# Reshaping a minibinder against a peptidyl-prolyl isomerase

The target is a peptidyl-prolyl cis-trans isomerase, an enzyme that interconverts the cis and trans forms of peptide bonds preceding proline. The site combines an aromatic pocket, a tyrosine-bearing loop and helices carrying both charged and hydrophobic side chains.

Target sequence: MSRLLIICCLSLFALSACKKANGDIAQIKEQAAKDDQLLRDYIAQNGLTGQAKQVKPLGSNVDTIGVWYIVSDPGTGSNVIANSSLITVGYTGKILTTGKVFASTDTFHPAYTLGNLIKGWQLGLTYSGVKKGGKVRLLMASRYGYGPYDQPNLNLPANSVLDFDIDIFDITN

Starting binder, 67 residues: MATLFKDKDGNVRLEMTIEETKKLDLKAEGPAYFTFTLDGKKYKALMDFEIDEDGDEYVVFKIEEIK

Predicted structure:
């Protein structure tokens, strides 16, 4: 049986799903408010207010974007980081509230196309303007990371607010 | 069950409730896309939150089969 047949069977539920999605809507809004407040509190309580910048698309309401970046080294070079860029990185990811490391590249420097990464990396790195050799810390609400999906193999709970320290070793456009 | 749609730009999208998508056993691949298996085939899934016409957010995945 093809996936398209599954889609056809579930199309009748799509009309009902508009009503079922109301539960998700409330859940998403509640978690966003929680996460965004947690980020603001963390930044204030840890002396980061003057250093952390919130992603601000031109003309947007700042309160709707739960991604913050701190550039400790802007790096150098001519390549502008964008979602189409291939970036070579090292990183450590932590749960913001506990400081527990859930992922680290250690001595390995993987390369990724930025547009294939979690939304918080896409937004945080592009708005930071970081160049080759740069260092950026990203703080992000769960919806910009792994959302409501726990990752048992990483010991990462659902709805975790995330803290990434990222070194940019190369940017290829 | 999962609902798969092809949008105007050719992206295959997965629209489900959060409860339904939890049944897919989504696995993170570093800071990248999730992976999951459905009907014996493996997929990449890039999560996003989109806003509908009424201003309400919902979860979507752009998916691609891994060969």
């Amino acid at each position: 049986m093809s996936r398209l047949l599954i889609i056809c069977c579930l199309s009748l539920f799509a009309l009902s799903a508009c009503k079922k999605a109301n539960g998700d809507i409330a859940q998403i809004k509640e978690q966003a408010a929680k996460d965004d407040q947690l980020l603001r509190d963390y930044i204030a309580q840890n002396g980061l207010t003057g250093q952390a910048k919130q992603v601000k698309p031109l003309g947007s309401n700042v309160d709707t974007i739960g991604v913050w970046y701190i550039v400790s080294d802007p790096g150098t070079g001519s390549n502008v980081i964008a979602n189409s860029s291939l970036i070579t990185v090292g990183y450590t990811g932590k749960i913001l509230t506990t400081g527990k490391v859930f992922a680290s590249t250690d001595t390995f420097h993987p390369a990724y196309t930025l547009g294939n990464l979690i939304k918080g990396w896409q937004l945080g790195l592009t708005y930071s303007g970081v160049k080759k050799g740069g260092k950026v810390r990203l703080l992000m609400a769960s919806r910009y990371g792994y959302g409501p999906y726990d990752q048992p193999n990483l010991n990462l709970p659902a709805n975790s607010v995330l803290d990434f320290d990222i070194d940019i070793f190369d940017i290829t456009n | 069950m999962a609902t798969l749609f092809k949008d105007k730009d050719g992206n295959v999208r997965l629209e489900m409730t959060i409860e339904e998508t939890k049944k897919l056993d989504l696995k993170a691949e570093g800071p990248a896309y999730f992976t999951f298996t459905l009907d014996g085939k493996k997929y990449k899934a890039l999560m996003d939150f989109e806003i509908d016409e009424d201003g309400d957010e919902y979860v979507v995945f752009k998916i691609e089969e891994i060969k």

All structures and outcomes here are computed, and none has been measured. Each round modifies the working design, the best so far.

## Round 1: Thr21 to Ile

We begin with isoleucine in place of Thr21, a binder helix residue that rests against and hydrogen-bonds to target Tyr149. Predicted binding worsens, and threonine stays. No reliable complex emerges, but a small, neutral polar group may fit best here.

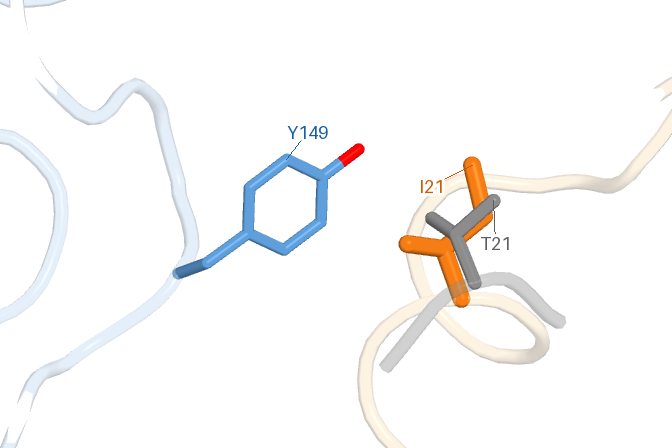
Isoleucine in place of Thr21 beside target Tyr149, with the old side chain gray, the new one orange and the target blue. Each close-up shows one of several predicted models, with close polar atoms joined by dashes; the description keeps to bonds found in a majority of the models.

## Round 2: Ala28 to Leu, Gly30 to Trp

Next come leucine in place of Ala28, which touches target Tyr146 and Gln151, and tryptophan in place of Gly30, whose backbone hydrogen-bonds to that tyrosine. The pair is computed to destabilize binding and is dropped. The pose is uncertain, though either larger side chain could crowd this close approach.

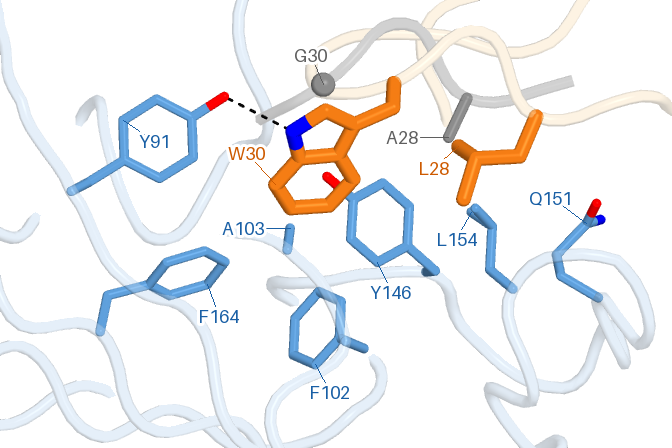
Binder Leu28 and Trp30 with target Tyr91, Tyr146, Gln151 and Phe164.

## Round 3: Leu26 to Glu

Binder Leu26 lies against target Tyr149 and makes a backbone hydrogen bond to target Gln151. Introduce glutamate in its place and you get a steep decline in predicted binding, so leucine remains. The variant has no dependable pose, plausibly because partly burying a charge against the ring is costly.

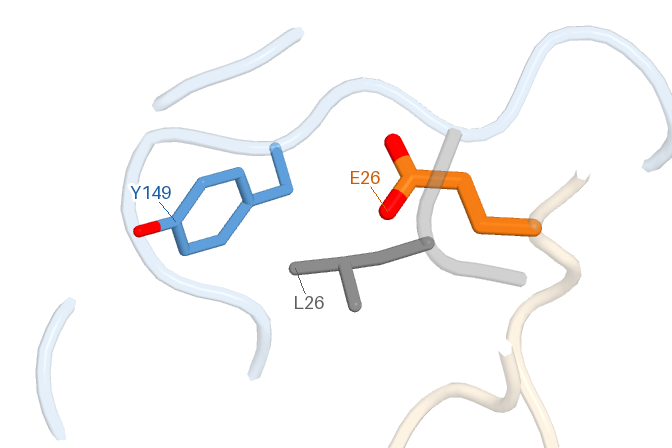
Glutamate in place of Leu26, overlaid on the earlier pose beside target Tyr149.

## Round 4: Leu4 to Ile, Thr17 to Ser, Pro31 to Ile

This round puts isoleucine in place of both Leu4 and Pro31, and serine in place of Thr17. Leu4 has no steady contact, Thr17 grazes target Asp24, and Pro31 occupies the target's pocket of Tyr91, Tyr112 and Trp121. For predicted binding, the combination is strongly detrimental, and it is discarded. Without a trustworthy structure, no single change can be blamed.

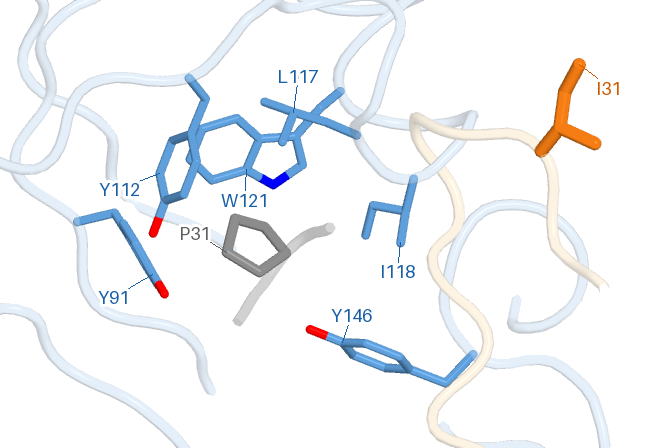
Isoleucine in place of Pro31, overlaid on the earlier pose among target Tyr91, Tyr112 and Trp121.

## Round 5: Tyr43 to Glu

Glutamate in place of Tyr43, a strand residue without steady target contact, shifts modelled binding very unfavorably, so tyrosine stays. The pose is unreliable and contacts offer no explanation; the ring may support the binder's own fold.

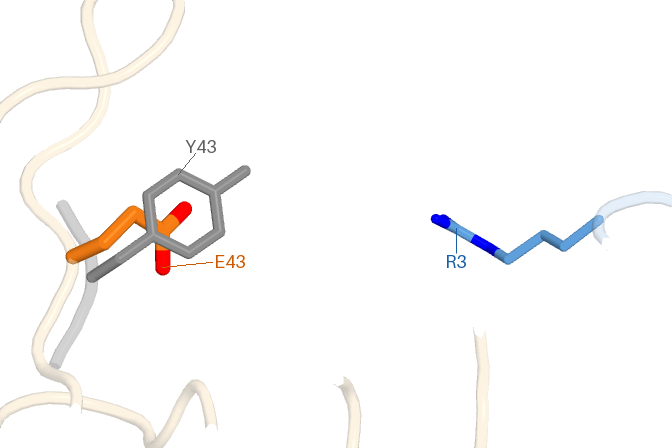
Glutamate in place of Tyr43, with target Arg3.

## Round 6: Glu29 to Lys, Pro31 to Ile

Lysine in place of Glu29, which has no regular target partner, accompanies isoleucine in place of Pro31 in the pocket. This variant is predicted to engage far less strongly than the working design and is set aside. It cannot be placed with confidence, and the two effects cannot be separated.

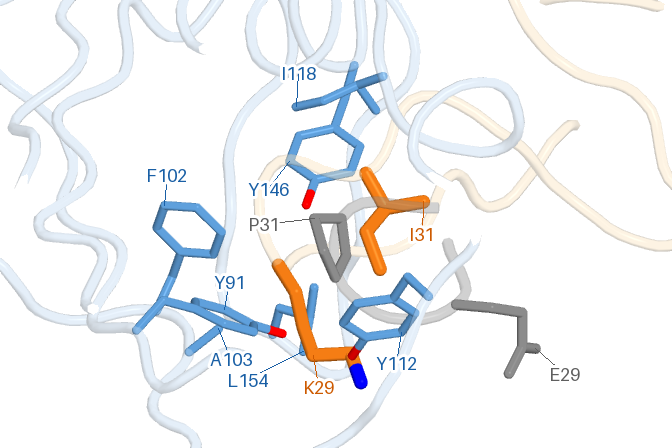
Binder Lys29 and Ile31, overlaid on the earlier pose with target Tyr91, Tyr112 and Tyr146.

## Round 7: Thr21 to Asp

With aspartate in place of Thr21, the partner of target Tyr149, predicted binding worsens and threonine is retained. Aspartate preserves both the packing and the hydrogen bond, but the binder moves: its Ile18 leaves target Asp24 and Pro148 for target Ala21. Apparently that hydrogen bond alone cannot keep the helix seated.

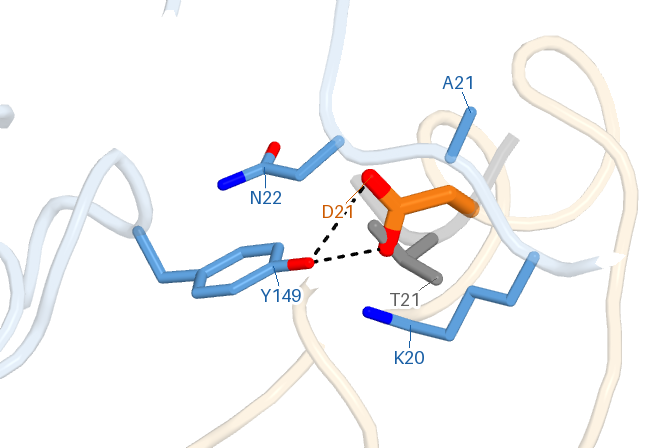
Aspartate in place of Thr21, with target Ala21, Asn22 and Tyr149.

## Round 8: Leu26 to Gly, Lys27 to Arg

Here we have glycine in place of Leu26, which leans on target Tyr149, and arginine in place of Lys27, which brushes target Gln151. The computed verdict is strongly destabilizing, and neither is kept. No convincing pose results, but together with round 3 this suggests that leucine's hydrophobic bulk matters.

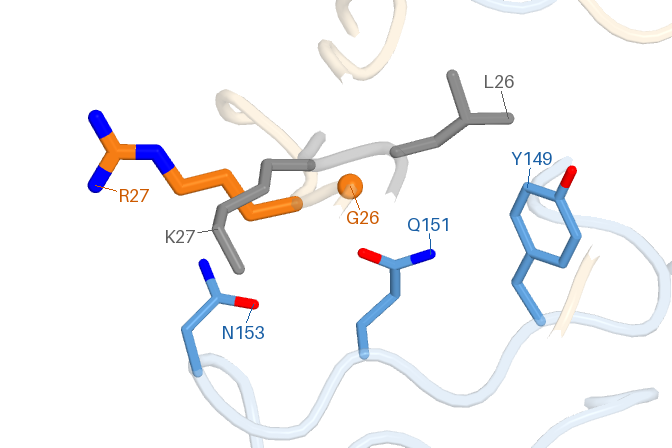
Binder Gly26 and Arg27 with target Tyr149, Gln151 and Asn153.

## Round 9: Met1 to Gly, Phe5 to Leu, Glu57 to Phe

Binder Met1 and Phe5 lack steady contacts, while Glu57 skims target Ile25 and Ile28. Put glycine, leucine and phenylalanine in their respective places and predicted binding declines, leaving the working design unchanged. Phe57 meets target Ile28 and Lys29, but the pose shifts and binder Lys22 loses target Pro148. Any of the three changes could be responsible.

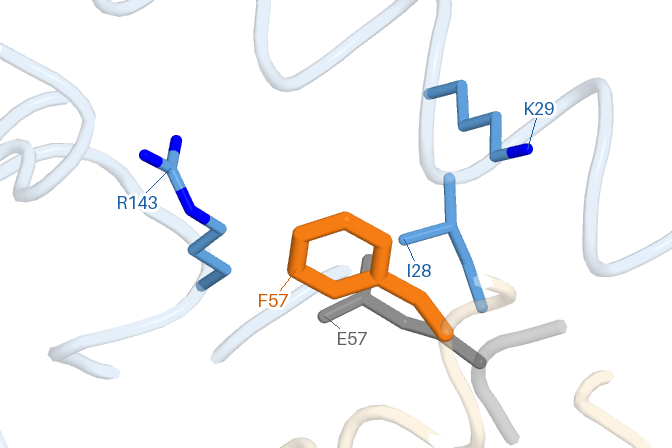
Phenylalanine in place of Glu57, with target Ile28, Lys29 and Arg143.

## Round 10: Thr17 to Ser

Serine in place of Thr17, a loop residue just reaching target Asp24, is now tried alone. It is beneficial for predicted binding and enters the working design. Serine makes the same glancing contact in a shifted pose, so the contacts do not explain the gain.

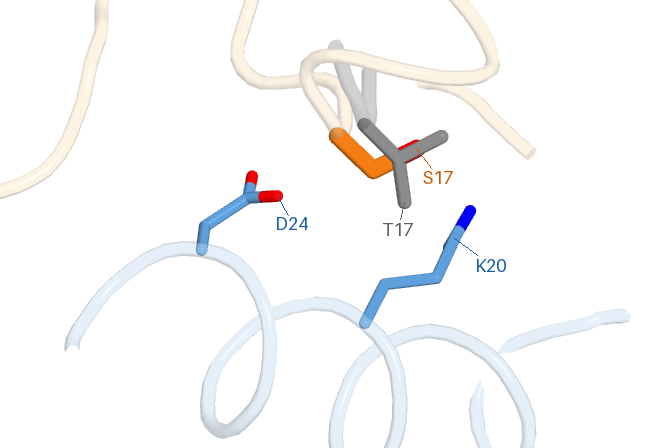
Serine in place of Thr17, with target Lys20 and Asp24.

## Round 11: Pro31 to Ile, Ala32 to Gly

Isoleucine in place of Pro31, the pocket residue, is paired with glycine in place of Ala32, which lightly touches target Asn116, Leu117 and Ile118. Together they shift modelled binding favorably and are carried forward.

Ile31 keeps proline's aromatic partners and its backbone hydrogen bond to target Ile118, and also reaches target Leu117 and Phe164. Binder Glu57 gains a salt bridge to target Arg143. Since isoleucine fared badly in rounds 4 and 6, context seems important: glycine may give the backbone the freedom to seat it.

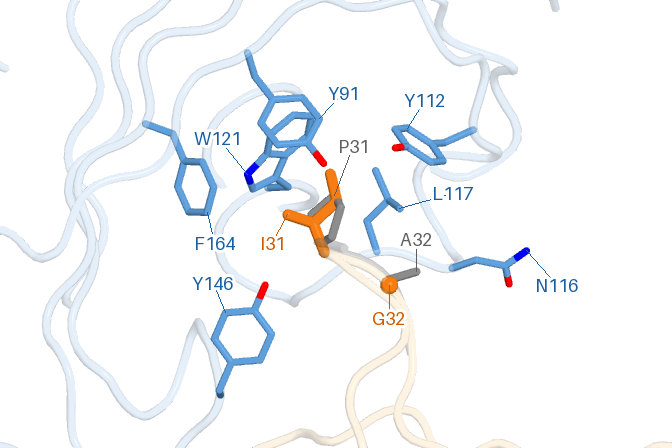
Binder Ile31 and Gly32 with target Tyr91, Tyr112, Leu117, Trp121 and Phe164.

## Round 12: Ala28 to Ile, Tyr58 to His

This variant has isoleucine in place of Ala28, against target Tyr146 and Gln151, and histidine in place of Tyr58, which grazes target Ile28. It is predicted to engage far less strongly and is dropped. The new isoleucine reaches target Leu154, but the binder's helix loses its packing against target Ile28 and Pro148 and its hydrogen bond to target Tyr149. As in round 2, bulk at binder position 28 is a suspect, though neither round isolates it.

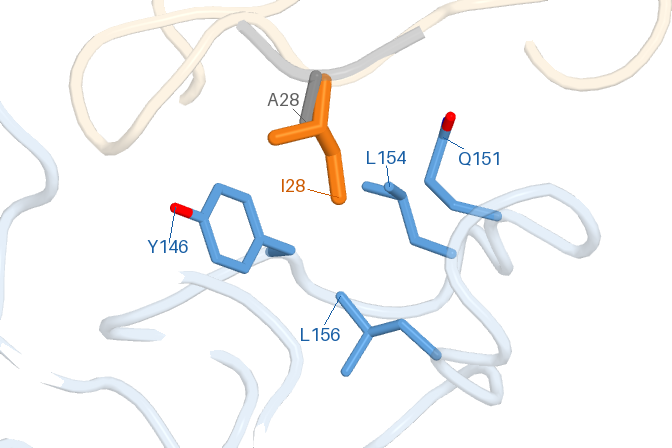
Isoleucine in place of Ala28, with target Tyr146, Gln151 and Leu154.

## Round 13: Phe5 to Leu, Met16 to Phe, Gly32 to Tyr

Now leucine goes in place of Phe5, phenylalanine in place of Met16 and tyrosine in place of Gly32. Phe5 has no steady partner, Met16 brushes target Asp24, and Gly32 skims target Asn116 through Ile118. Predicted binding worsens sharply, and none is retained. Tyr32 lies against target Tyr112, Asn116 and Leu117, but the binder moves and loses the salt bridge to target Arg143. The ring may disturb the fit beside the pocket, although the other changes could contribute.

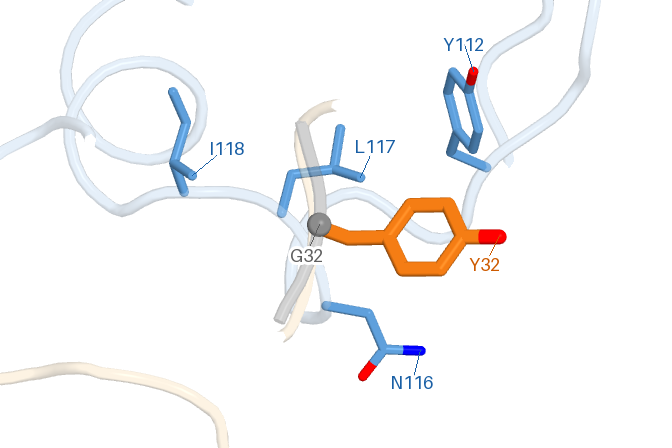
Tyrosine in place of Gly32, with target Tyr112, Asn116 and Leu117.

## Round 14: Asp56 to Trp

Binder Asp56 touches target Ile25 and forms a salt bridge with target Lys29. Tryptophan in its place is computed to destabilize binding, so aspartate stays. The indole touches both partners but cannot pair charges, and the binder's helix loses interactions with target Pro148 and Tyr149. Its bulk probably displaces the binder.

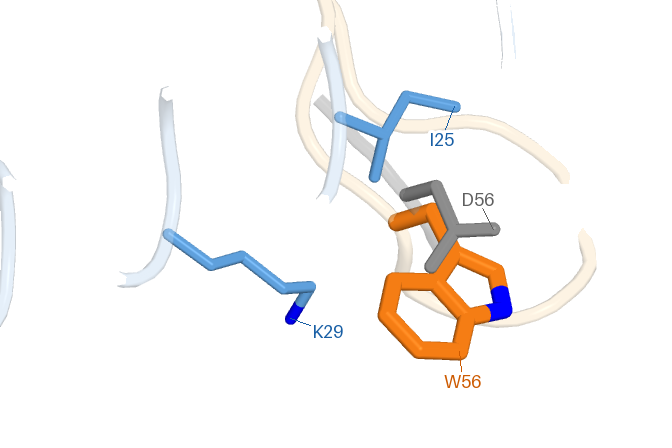
Tryptophan in place of Asp56, with target Ile25 and Lys29.

## Round 15: Met47 to Lys

Binder Met47 nestles against target Tyr146, Gly147 and Tyr149. Put lysine in its place and expected binding falls, so methionine remains. Lysine hydrogen-bonds to the backbone of target Arg143 but retains only Tyr149 of those partners, and the binder's helix sheds contacts. This surface seems to prefer an uncharged, hydrophobic chain.

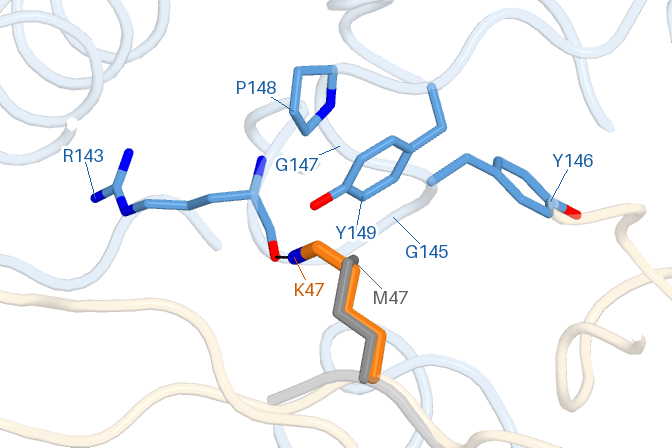
Lysine in place of Met47, with target Arg143, Tyr146, Gly147 and Tyr149.

## Round 16: Glu19 to Lys, Glu57 to Met

Lysine in place of Glu19, which lacks steady target contact, comes with methionine in place of Glu57, the salt-bridge partner of target Arg143. The pair is beneficial for predicted binding and is adopted. Met57 lies against target Ile28 and Arg143, while binder Thr21 loses its hydrogen bond and binder Asp56 its salt bridge. Better packing may outweigh these losses, though the altered charge could also help.

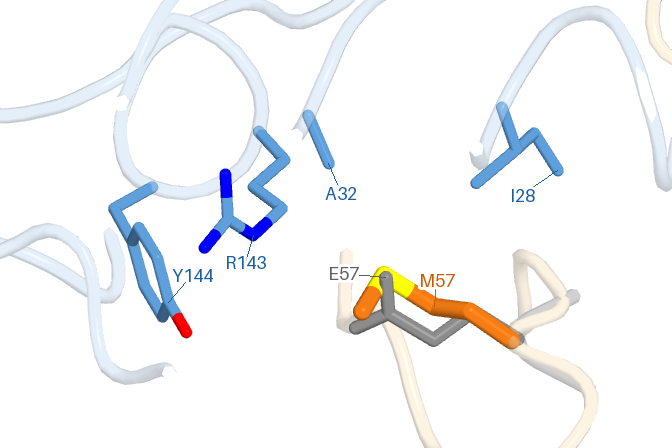
Methionine in place of Glu57, with target Ile28 and Arg143.

## Round 17: Met57 to Val

Valine in place of Met57, which spans target Ile28 and Arg143, shifts computed binding very unfavorably, and methionine is kept. Valine reaches only the isoleucine, and binder Lys22 loses target Pro148, although binder Asp56 recovers its salt bridge. Length and flexibility appear to matter beyond hydrophobicity.

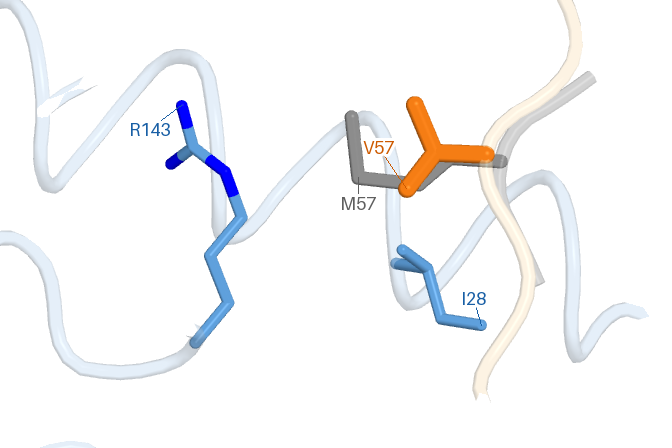
Valine in place of Met57, with target Ile28 and Arg143.

## Round 18: Glu15 to Ser, Glu29 to Gln, Ile51 to Thr

This round puts serine in place of Glu15, glutamine in place of Glu29 and threonine in place of Ile51. Neither glutamate has a steady partner, and Ile51 grazes target Thr64. The variant is predicted to engage more strongly and becomes the working design.

Ser15 hydrogen-bonds to target Asn22. Binder Met1 and Ala2 now meet target Ile7, through packing and backbone pairing respectively, and binder Thr3 touches target Cys18. This broader interface may explain the gain despite binder Lys22 leaving target Pro148, but no one change can take the credit.

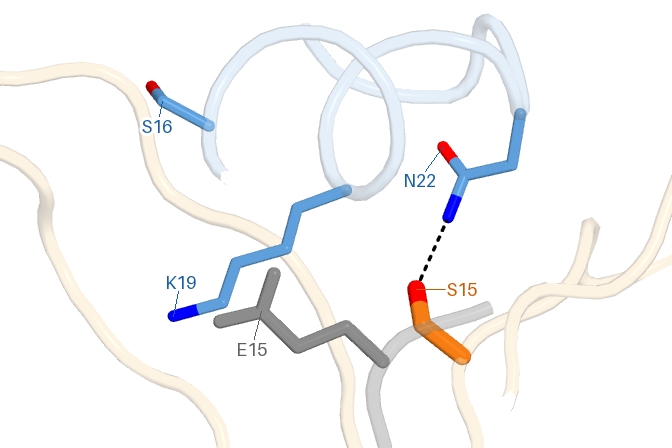
Serine in place of Glu15, with target Ser16, Lys19 and Asn22.

## The resulting design

The best design comes from round 18 and is predicted to bind far better than the start. It carries Ser15, Ser17, Lys19, Gln29, Ile31, Gly32, Thr51 and Met57.

Final sequence: MATLFKDKDGNVRLSMSIKETKKLDLKAQGIGYFTFTLDGKKYKALMDFETDEDGDMYVVFKIEEIK

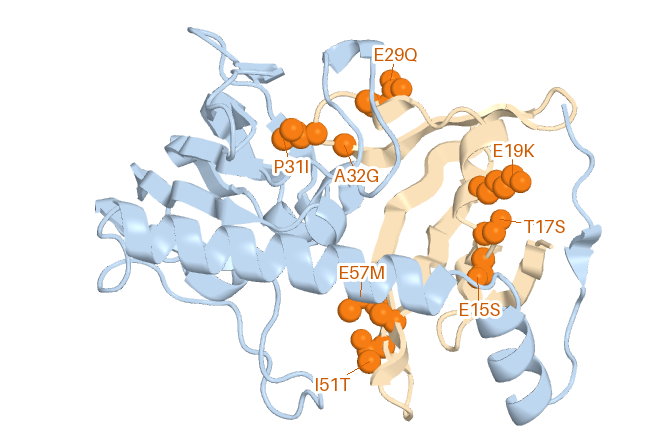
The final complex, with the target pale blue, the binder pale orange and the changed side chains as orange spheres.

## What this target wants

The predictions favor a hydrophobic side chain at binder position 31 in the aromatic pocket, with isoleucine succeeding when paired with Gly32. Backbone hydrogen bonds from binder positions 26, 28, 30, 31 and 33 secure this stretch. The target's Tyr146 to Tyr149 loop is best covered by hydrophobic Leu26 and Met47 and compact Thr21 and Ala28, alongside the untested Phe34 and Phe61.

At the edges, the models favor long, flexible Met57 across target Ile28 and Arg143, and aspartate over tryptophan at binder position 56. They also pair binder Asp48 with target Lys119, and lay the binder's first strand along the target's N-terminal segment.

The predictions argue against charge at binder positions 21, 26 and 47, a short branched residue at 57 and, less certainly, bulk at 28, 30 and 32. They also disfavor glutamate in place of Tyr43, even though that tyrosine makes no steady contact with the target.